The surface covered by this nanobody belongs to a LytTR family transcriptional regulator from Flavobacteriaceae. It comprises an N-terminal loop and a hydrophobic patch formed by helices and a strand, with charged residues around the rim. All structures were predicted, and each effect was estimated by comparing computed interface scores rather than measured.

Target sequence: MLNLKQQKPKLNKICLATSDGFDFIEVNKILYCKAEGSYTEFVINNSEKLLVSKHLKEYENLLLEQDFMRVHNSYLINLKEVKKYVKSDGGYIIMNNGDIVSVTRSKKEDFIKVMSYLTN

Starting nanobody, numbered sequentially rather than by an antibody scheme: QVQLQESGGGLVQAGGSLRLSCAASGRTFSLLGMGWFRQAPGKEREFVAAVSRTGGYTYNADSVKGRFTISRDNAKNTVSLQMNSLKPEDTAVYYCAAFFLLYNGRAILLYWGQGTQVTVSS

Backbone model:
């Protein structure tokens, strides 16, 4: 494992354009993002969900720098909010709110390795 | 799921320059940080340079600062290491690597290339 120097201040909030206006959401409260065509669903802890009329790609670069991982074509997850990985039924992730997130076969080994290093 | 192949190694005189290239296969190249390591005979593999997923941040070992420049081209799935002012102590096998970079600077190494030899003669 390599330890590179920390480069920038932590991003605290992200601005999400919703149907009602703008929501300013703490990044550490986001459990995961789900792509819904041209829309992105942000799942916030305590069961809040926000639908944003922008593609997941518009947020991906920002969130990838904040310990999020793209585990599926439709899912970008906060690694700090993973509860469990279940090996059966092709493998899937349980988030801290209980939601089930699919992991693409090609990402499964990467995800397991990253999580193993985080917990050790 | 990601394969890395280095090229551009060879023999060069001290003070010269060499450019290494690493081609990546797989859909996840743009989701990973990329870097170069080197290993001289009888020594442990050591860090040389790294670049973040987006290219926004670069990192260099102190021994190569000012001489080596890492860059990436996500459209071509390549990462390059421009090596200038080469010294005999830069002689090593150079390995391309892919890693997951955490916000706190920890890099989790996921994939390695097979290596390319760089030899710097005095």
């Amino acid at each position: 494992m390599l330890n590179l120097k920390q480069q920038k201040p932590k991003l605290n909030k992200i601005c999400l354009a919703t149907s009602d206006g703008f929501d300013f959401i703490e990044v550490n409260k986001i459990l995961y993002c789900k792509a819904e065509g041209s829309y992105t669903e942000f799942v916030i802890n305590n069961s809040e969900k926000l639908l944003v009329s922008k593609h997941l790609k518009e947020y991906e670069n920002l969130l990838l720098e904040q310990d999020f991982m793209r585990v599926h074509n439709s899912y970008l997850i906060n690694l700090k909010e993973v509860k469990k990985y279940v090996k059966s039924d092709g493998g899937y992730i349980i988030m801290n709110n209980g939601d089930i997130v699919s992991v693409t076969r090609s990402k499964k080994e990467d995800f397991i390795k990253v999580m193993s290093y985080l917990t050790n | 799921q990601v394969q890395l192949q280095e090229s551009g190694g060879g023999l060069v005189q001290a003070g010269g320059s060499l450019r290494l290239s690493c081609a990546a296969s797989g859909r996840t190249f743009s989701l990973l940080g990329m870097g170069w390591f080197r290993q001289a005979p009888g020594k442990e593999r050591e860090f040389v340079a790294a670049v973040s997923r987006t290219g926004g941040y670069t990192y260099n070992a102190d021994s190569v600062k000012g001489r080596f420049t890492i860059s990436r081209d996500n459209a071509k799935n390549t990462v390059s290491l421009q090596m200038n002012s080469l010294k005999p102590e830069d002689t090593a096998v150079y390995y391309c690597a892919a890693f997951f970079l955490l916000y706190n600077g920890r890099a989790i190494l996921l994939y390695w290339g097979q290596g390319t030899q760089v030899t710097v003669s005095s």

## F100L+Y103E

The starting sequence served as the first working design. In its CDR3, Phe100 lay against target Met69, Leu79 and Val114, while Tyr103 lined target Lys8, Pro9 and Lys10 and hydrogen-bonded to both lysine backbones. With F100L+Y103E, the nanobody was a poorer predicted binder and could not be placed reliably. Loss of aromatic surface may have mattered, but the two mutations could not be judged separately.

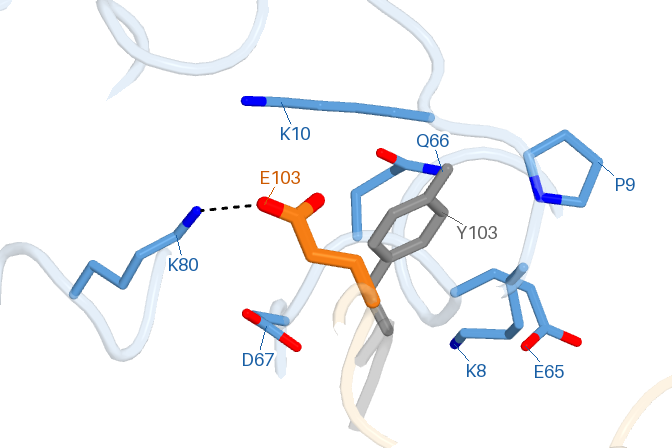
Y103E beside target Lys8, Pro9, Lys10 and Asp67, with the old side chain gray, the new one orange and target residues blue. Each close-up shows one of several predicted models, with close polar atoms joined by dashes; the text counts only contacts that most of the models share.

## Y57D

Y57D put an acid in place of a CDR2 tyrosine that touched target Gln7 and Lys8. Predicted binding was essentially unchanged, and the mutation was set aside. The aspartate formed a salt bridge with target Lys8, which perhaps only compensated for the lost ring contacts.

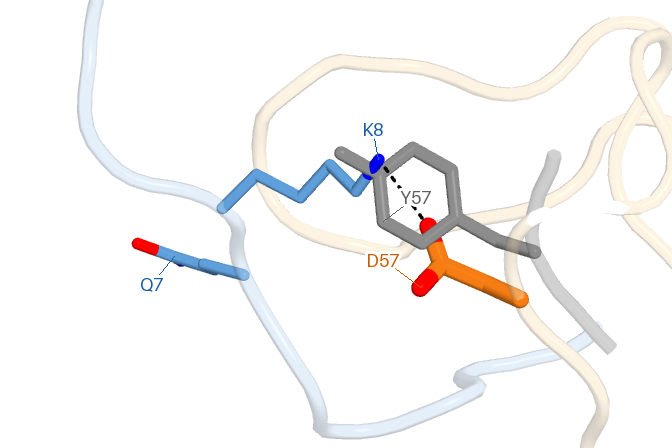
Y57D with target Gln7 and Lys8.

## L102N

Leu102 of CDR3 rested on target Leu118, and L102N made this side chain polar. The mutation was predicted to impair binding. No dependable pose emerged, but an amide is probably a poor partner for leucine, which cannot replace its hydrogen bonds to water.

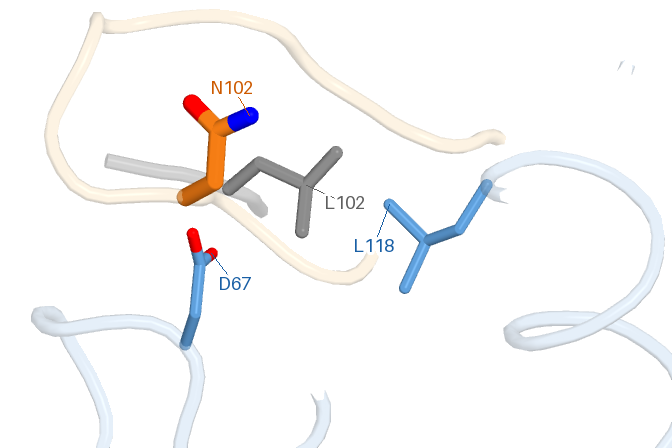
L102N near target Asp67 and Leu118.

## A107F

A107F enlarged a CDR3 alanine that touched target Leu2 and shared a backbone hydrogen bond with it. This variant underperformed in silico. Its placement was uncertain, though the ring may have been too bulky to sit beside the target's N-terminal loop.

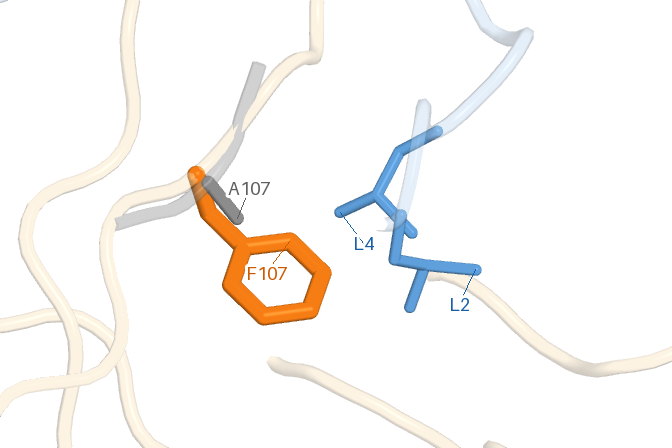
A107F alongside target Leu2 and Leu4.

## Y103W

Y103W extended the CDR3 ring that lay along target Lys8, Pro9 and Lys10. By the score, the variant was level with the working design, which kept its tyrosine. Tryptophan still touched both lysines and retained a backbone hydrogen bond to target Asp67, suggesting that either aromatic residue could serve.

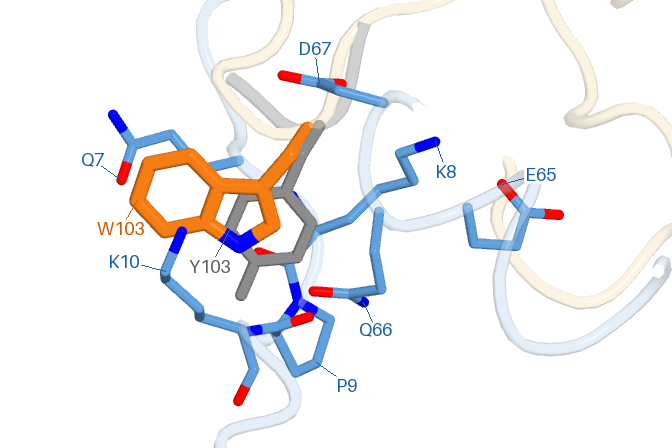
Y103W among target Lys8, Pro9, Lys10 and Asp67.

## Y57W

In CDR2, Y57W placed a larger ring where tyrosine met target Gln7 and Lys8. The modelled interface neither improved nor deteriorated appreciably, so tyrosine stayed. Tryptophan contacted target Leu4 and Gln6 instead, apparently an even exchange.

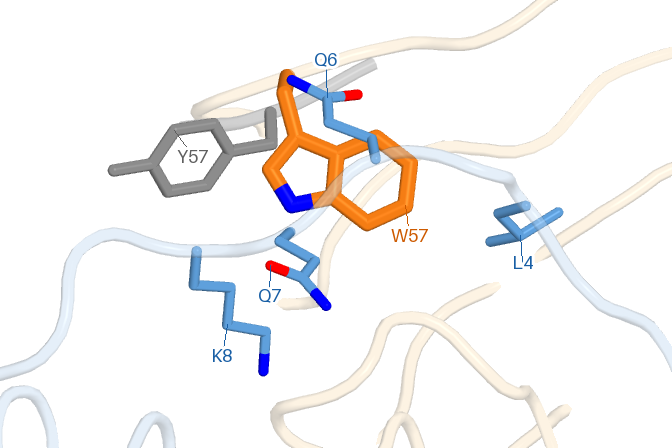
Y57W with target Leu4, Gln6, Gln7 and Lys8.

## I108V

I108V removed one carbon from a CDR3 side chain seated against target Val114 and Tyr117. The result was a far better predicted binder and became the working design. Valine kept both contacts and added target Lys113, while binder Leu102 and Arg106 now leaned on target Tyr117. The smaller residue probably let the loop settle more closely against the helix.

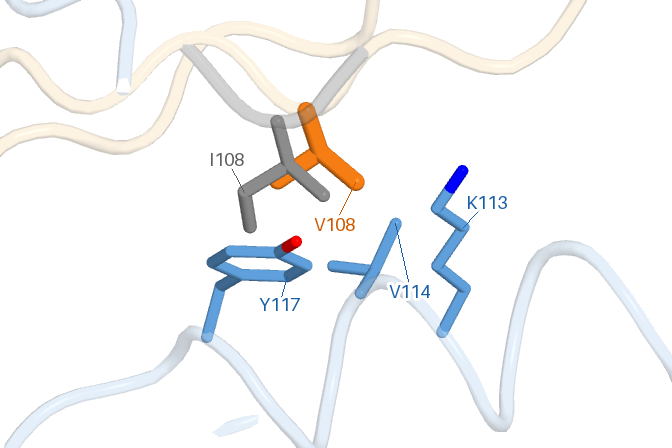
I108V against target Lys113, Val114 and Tyr117.

## A107R

Binder Ala107 now touched both Leu2 and Leu4 of the target, and A107R gave it a long, charged side chain. The variant was far inferior by the score and had no trustworthy pose. As with phenylalanine, bulk was a likely cause, here compounded by a charge beside two leucines.

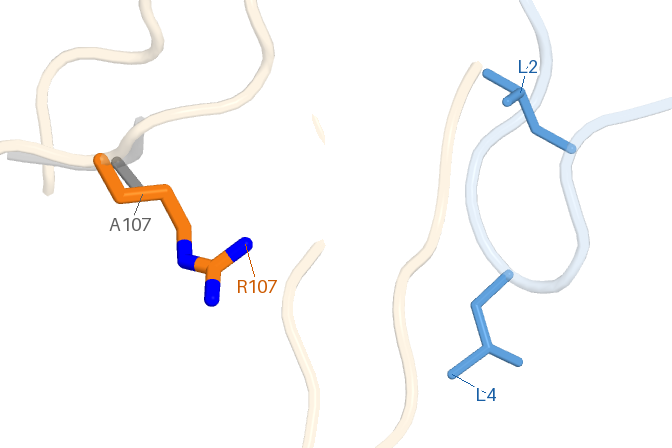
A107R next to target Leu2 and Leu4.

## R53F

R53F replaced a CDR2 arginine that hydrogen-bonded to target Asn61, touched Leu64 and formed a salt bridge with Glu65. The modelled interface improved, and the mutation was carried forward. Phenylalanine lay on target Leu64 and Glu65, binder Leu31 also reached that leucine, and binder Ser52 gained a hydrogen bond to the glutamate. Nonpolar packing may have outweighed polar bonds that must compete with water.

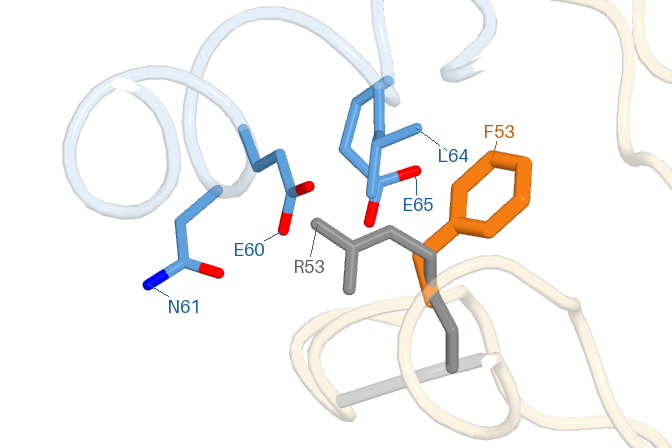
R53F facing target Asn61, Leu64 and Glu65.

## Y103N

Y103N removed the CDR3 ring, which at this stage contacted target Gln6, Lys8, Lys10 and Gln66. The variant underperformed the working design in silico. Asparagine made hydrogen bonds with target Lys8, Glu65 and Asp67, but the ring's packing vanished and CDR2 lost contacts with target Gln7. Since tryptophan had been tolerated, a broad aromatic surface seemed to matter here.

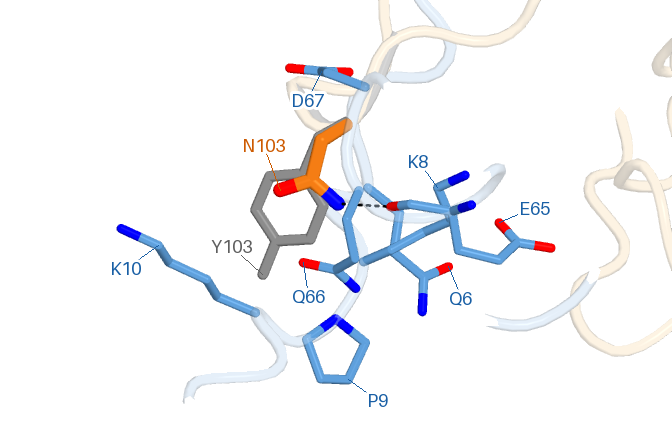
Y103N amid target Gln6, Lys8, Lys10, Glu65 and Asp67.

## F53R+A107P

F53R+A107P restored arginine where phenylalanine touched target Leu64 and Glu65, and substituted proline for the alanine paired with the backbone of target Leu2. This combination was predicted to improve binding and became the working design. Arginine recovered its bonds to target Asn61 and Glu65. Proline, which has no amide hydrogen, gave up the backbone bond but lay against target Leu2 and Leu4.

Only proline distinguished this design from the lower-ranked I108V variant, so it appeared beneficial, perhaps by stiffening CDR3 while offering a compact nonpolar surface. Whether the return to arginine helped remained unknown.

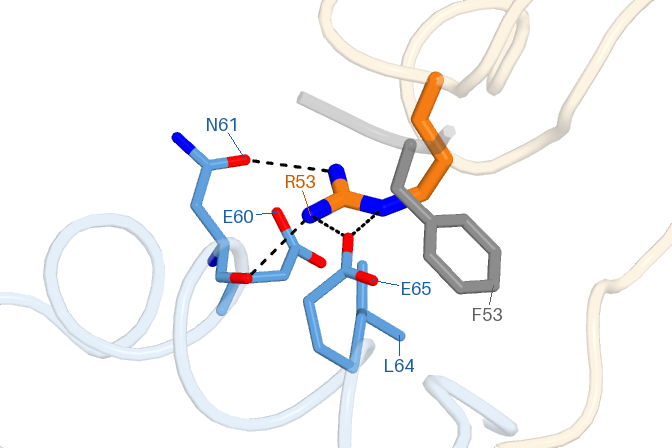
F53R opposite target Asn61, Leu64 and Glu65.

## L31H+Y57R

L31H+Y57R altered a CDR1 leucine that only grazed target Glu60, Leu64 and Lys107, together with the CDR2 tyrosine now resting on target Gln6 and Lys8. The pair gave a poorer predicted binder. Histidine hydrogen-bonded to target Glu60 and touched Arg70, while the new arginine kept only the contact with target Gln6. These contacts did not readily explain the decline.

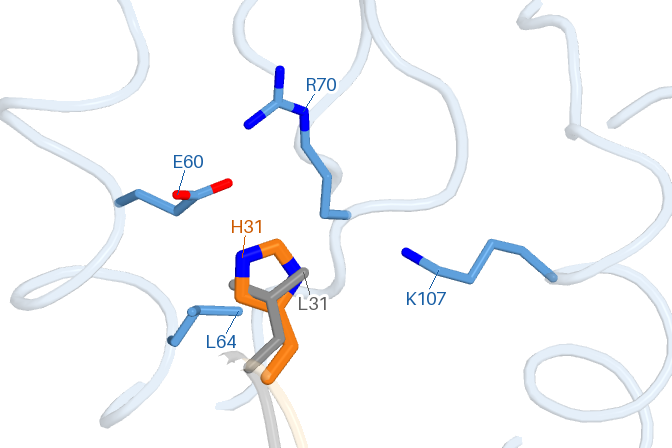
L31H near target Glu60, Leu64, Arg70 and Lys107.

## Y57R

Y57R alone replaced the tyrosine lying on target Gln6 and Lys8. It made little difference in silico and was not retained. Arginine hydrogen-bonded to target Gln6 but approached the positive charge of Lys8, effects that may have cancelled. The preceding decline therefore pointed to L31H, alone or in combination.

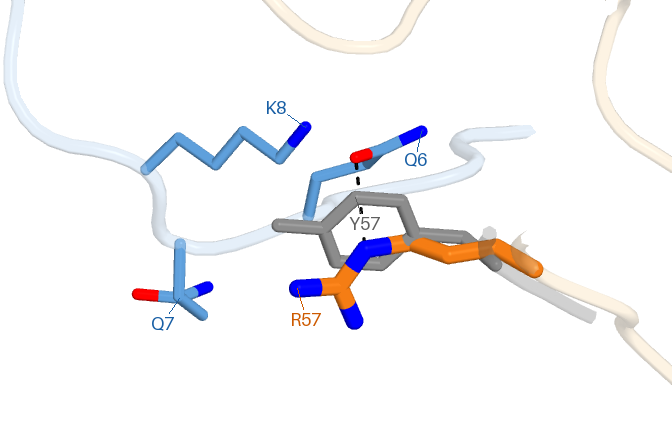
Y57R beside target Gln6, Gln7 and Lys8.

## L110V

L110V shortened a CDR3 leucine that lay across target Asp110 and Lys113. The mutation was predicted to impair binding severely, and no reliable arrangement of the complex was found. Valine, branching nearer the backbone, may have failed to reach the aliphatic parts of these helix residues.

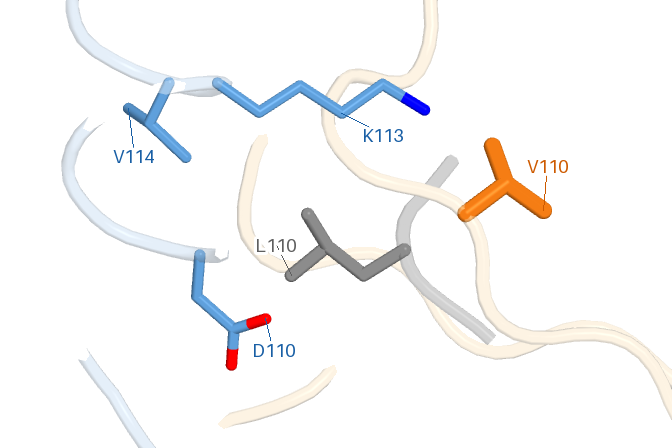
L110V superimposed on the earlier design's pose, with target Asp110, Lys113 and Val114.

## V108I

V108I returned isoleucine to the CDR3 site touching target Lys113, Val114 and Tyr117. The modelled interface deteriorated. Contact between this residue and target Lys113 disappeared, as did the hydrogen bond from binder Arg106 to the backbone of target Tyr117. This supported the inference that the extra carbon hindered a close fit.

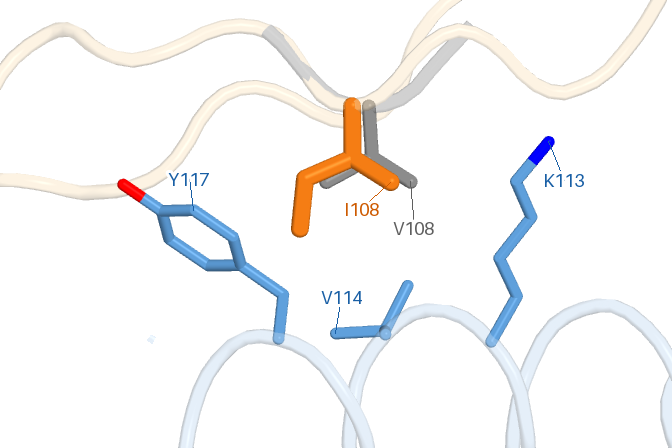
V108I with target Lys113, Val114 and Tyr117.

## F100T+L110F

F100T+L110F changed two CDR3 residues, the phenylalanine on target Met69, Leu79 and Val114 and the leucine on target Asp110 and Lys113. A far poorer predicted binder resulted, without a credible pose. Threonine may have left the hydrophobic patch uncovered, or the new ring may have crowded the helix, but neither effect was isolated.

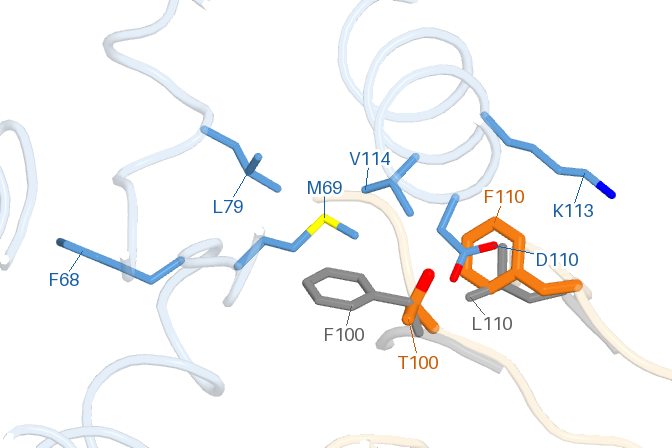
F100T+L110F overlaid on the earlier design's pose, with target Met69, Leu79, Asp110, Lys113 and Val114.

## Y59H+F99L

Tyr59 of CDR2 and Phe99 of CDR3 both touched target Leu4, and the tyrosine also hydrogen-bonded to target Gln6. With Y59H+F99L, the modelled interface deteriorated sharply. Both replacements merely brushed target Leu4, although binder Ala50 gained contact with it. The smaller side chains together probably enclosed that leucine less well.

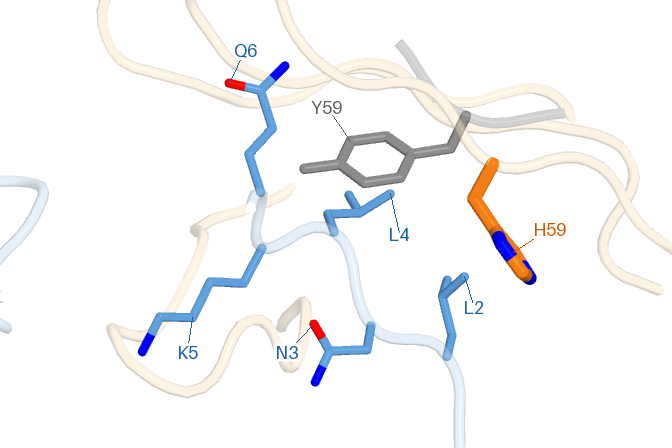
Y59H along target Leu2, Leu4 and Gln6.

## The resulting design

The best design overall came from the F53R+A107P step and differed from the start by A107P+I108V. It was a far better predicted binder than the starting nanobody, although confidence in its modelled interface was only moderate.

Final sequence: QVQLQESGGGLVQAGGSLRLSCAASGRTFSLLGMGWFRQAPGKEREFVAAVSRTGGYTYNADSVKGRFTISRDNAKNTVSLQMNSLKPEDTAVYYCAAFFLLYNGRPVLLYWGQGTQVTVSS

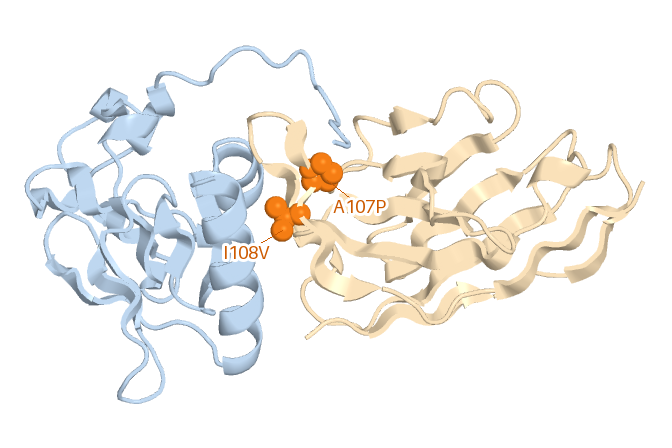
The final complex, with the target pale blue, the binder pale orange and the side chains of A107P+I108V as orange spheres.

The predictions favored an interface carried mainly by CDR3. Against the target's hydrophobic patch and C-terminal helix, they preferred valine to isoleucine at binder position 108 and favored keeping Leu102 and Leu110. Binder Phe100 covered the patch, though it was only mutated alongside other residues. Beside target Leu2 and Leu4, they favored a compact residue at binder position 107, proline being the best tried, and retention of the binder's Tyr59 and Phe99 as a pair. Binder position 103 suited a large aromatic ring. Position 57 tolerated aromatic and charged residues alike, while position 53 accommodated arginine or phenylalanine, the latter ranking higher in the one direct comparison.

The predictions argued against a long or bulky side chain at binder position 107, asparagine at 102 or 103, a shorter side chain at 110 and probably histidine at 31. Overall, they rewarded closely fitted nonpolar surfaces more than added hydrogen bonds or salt bridges.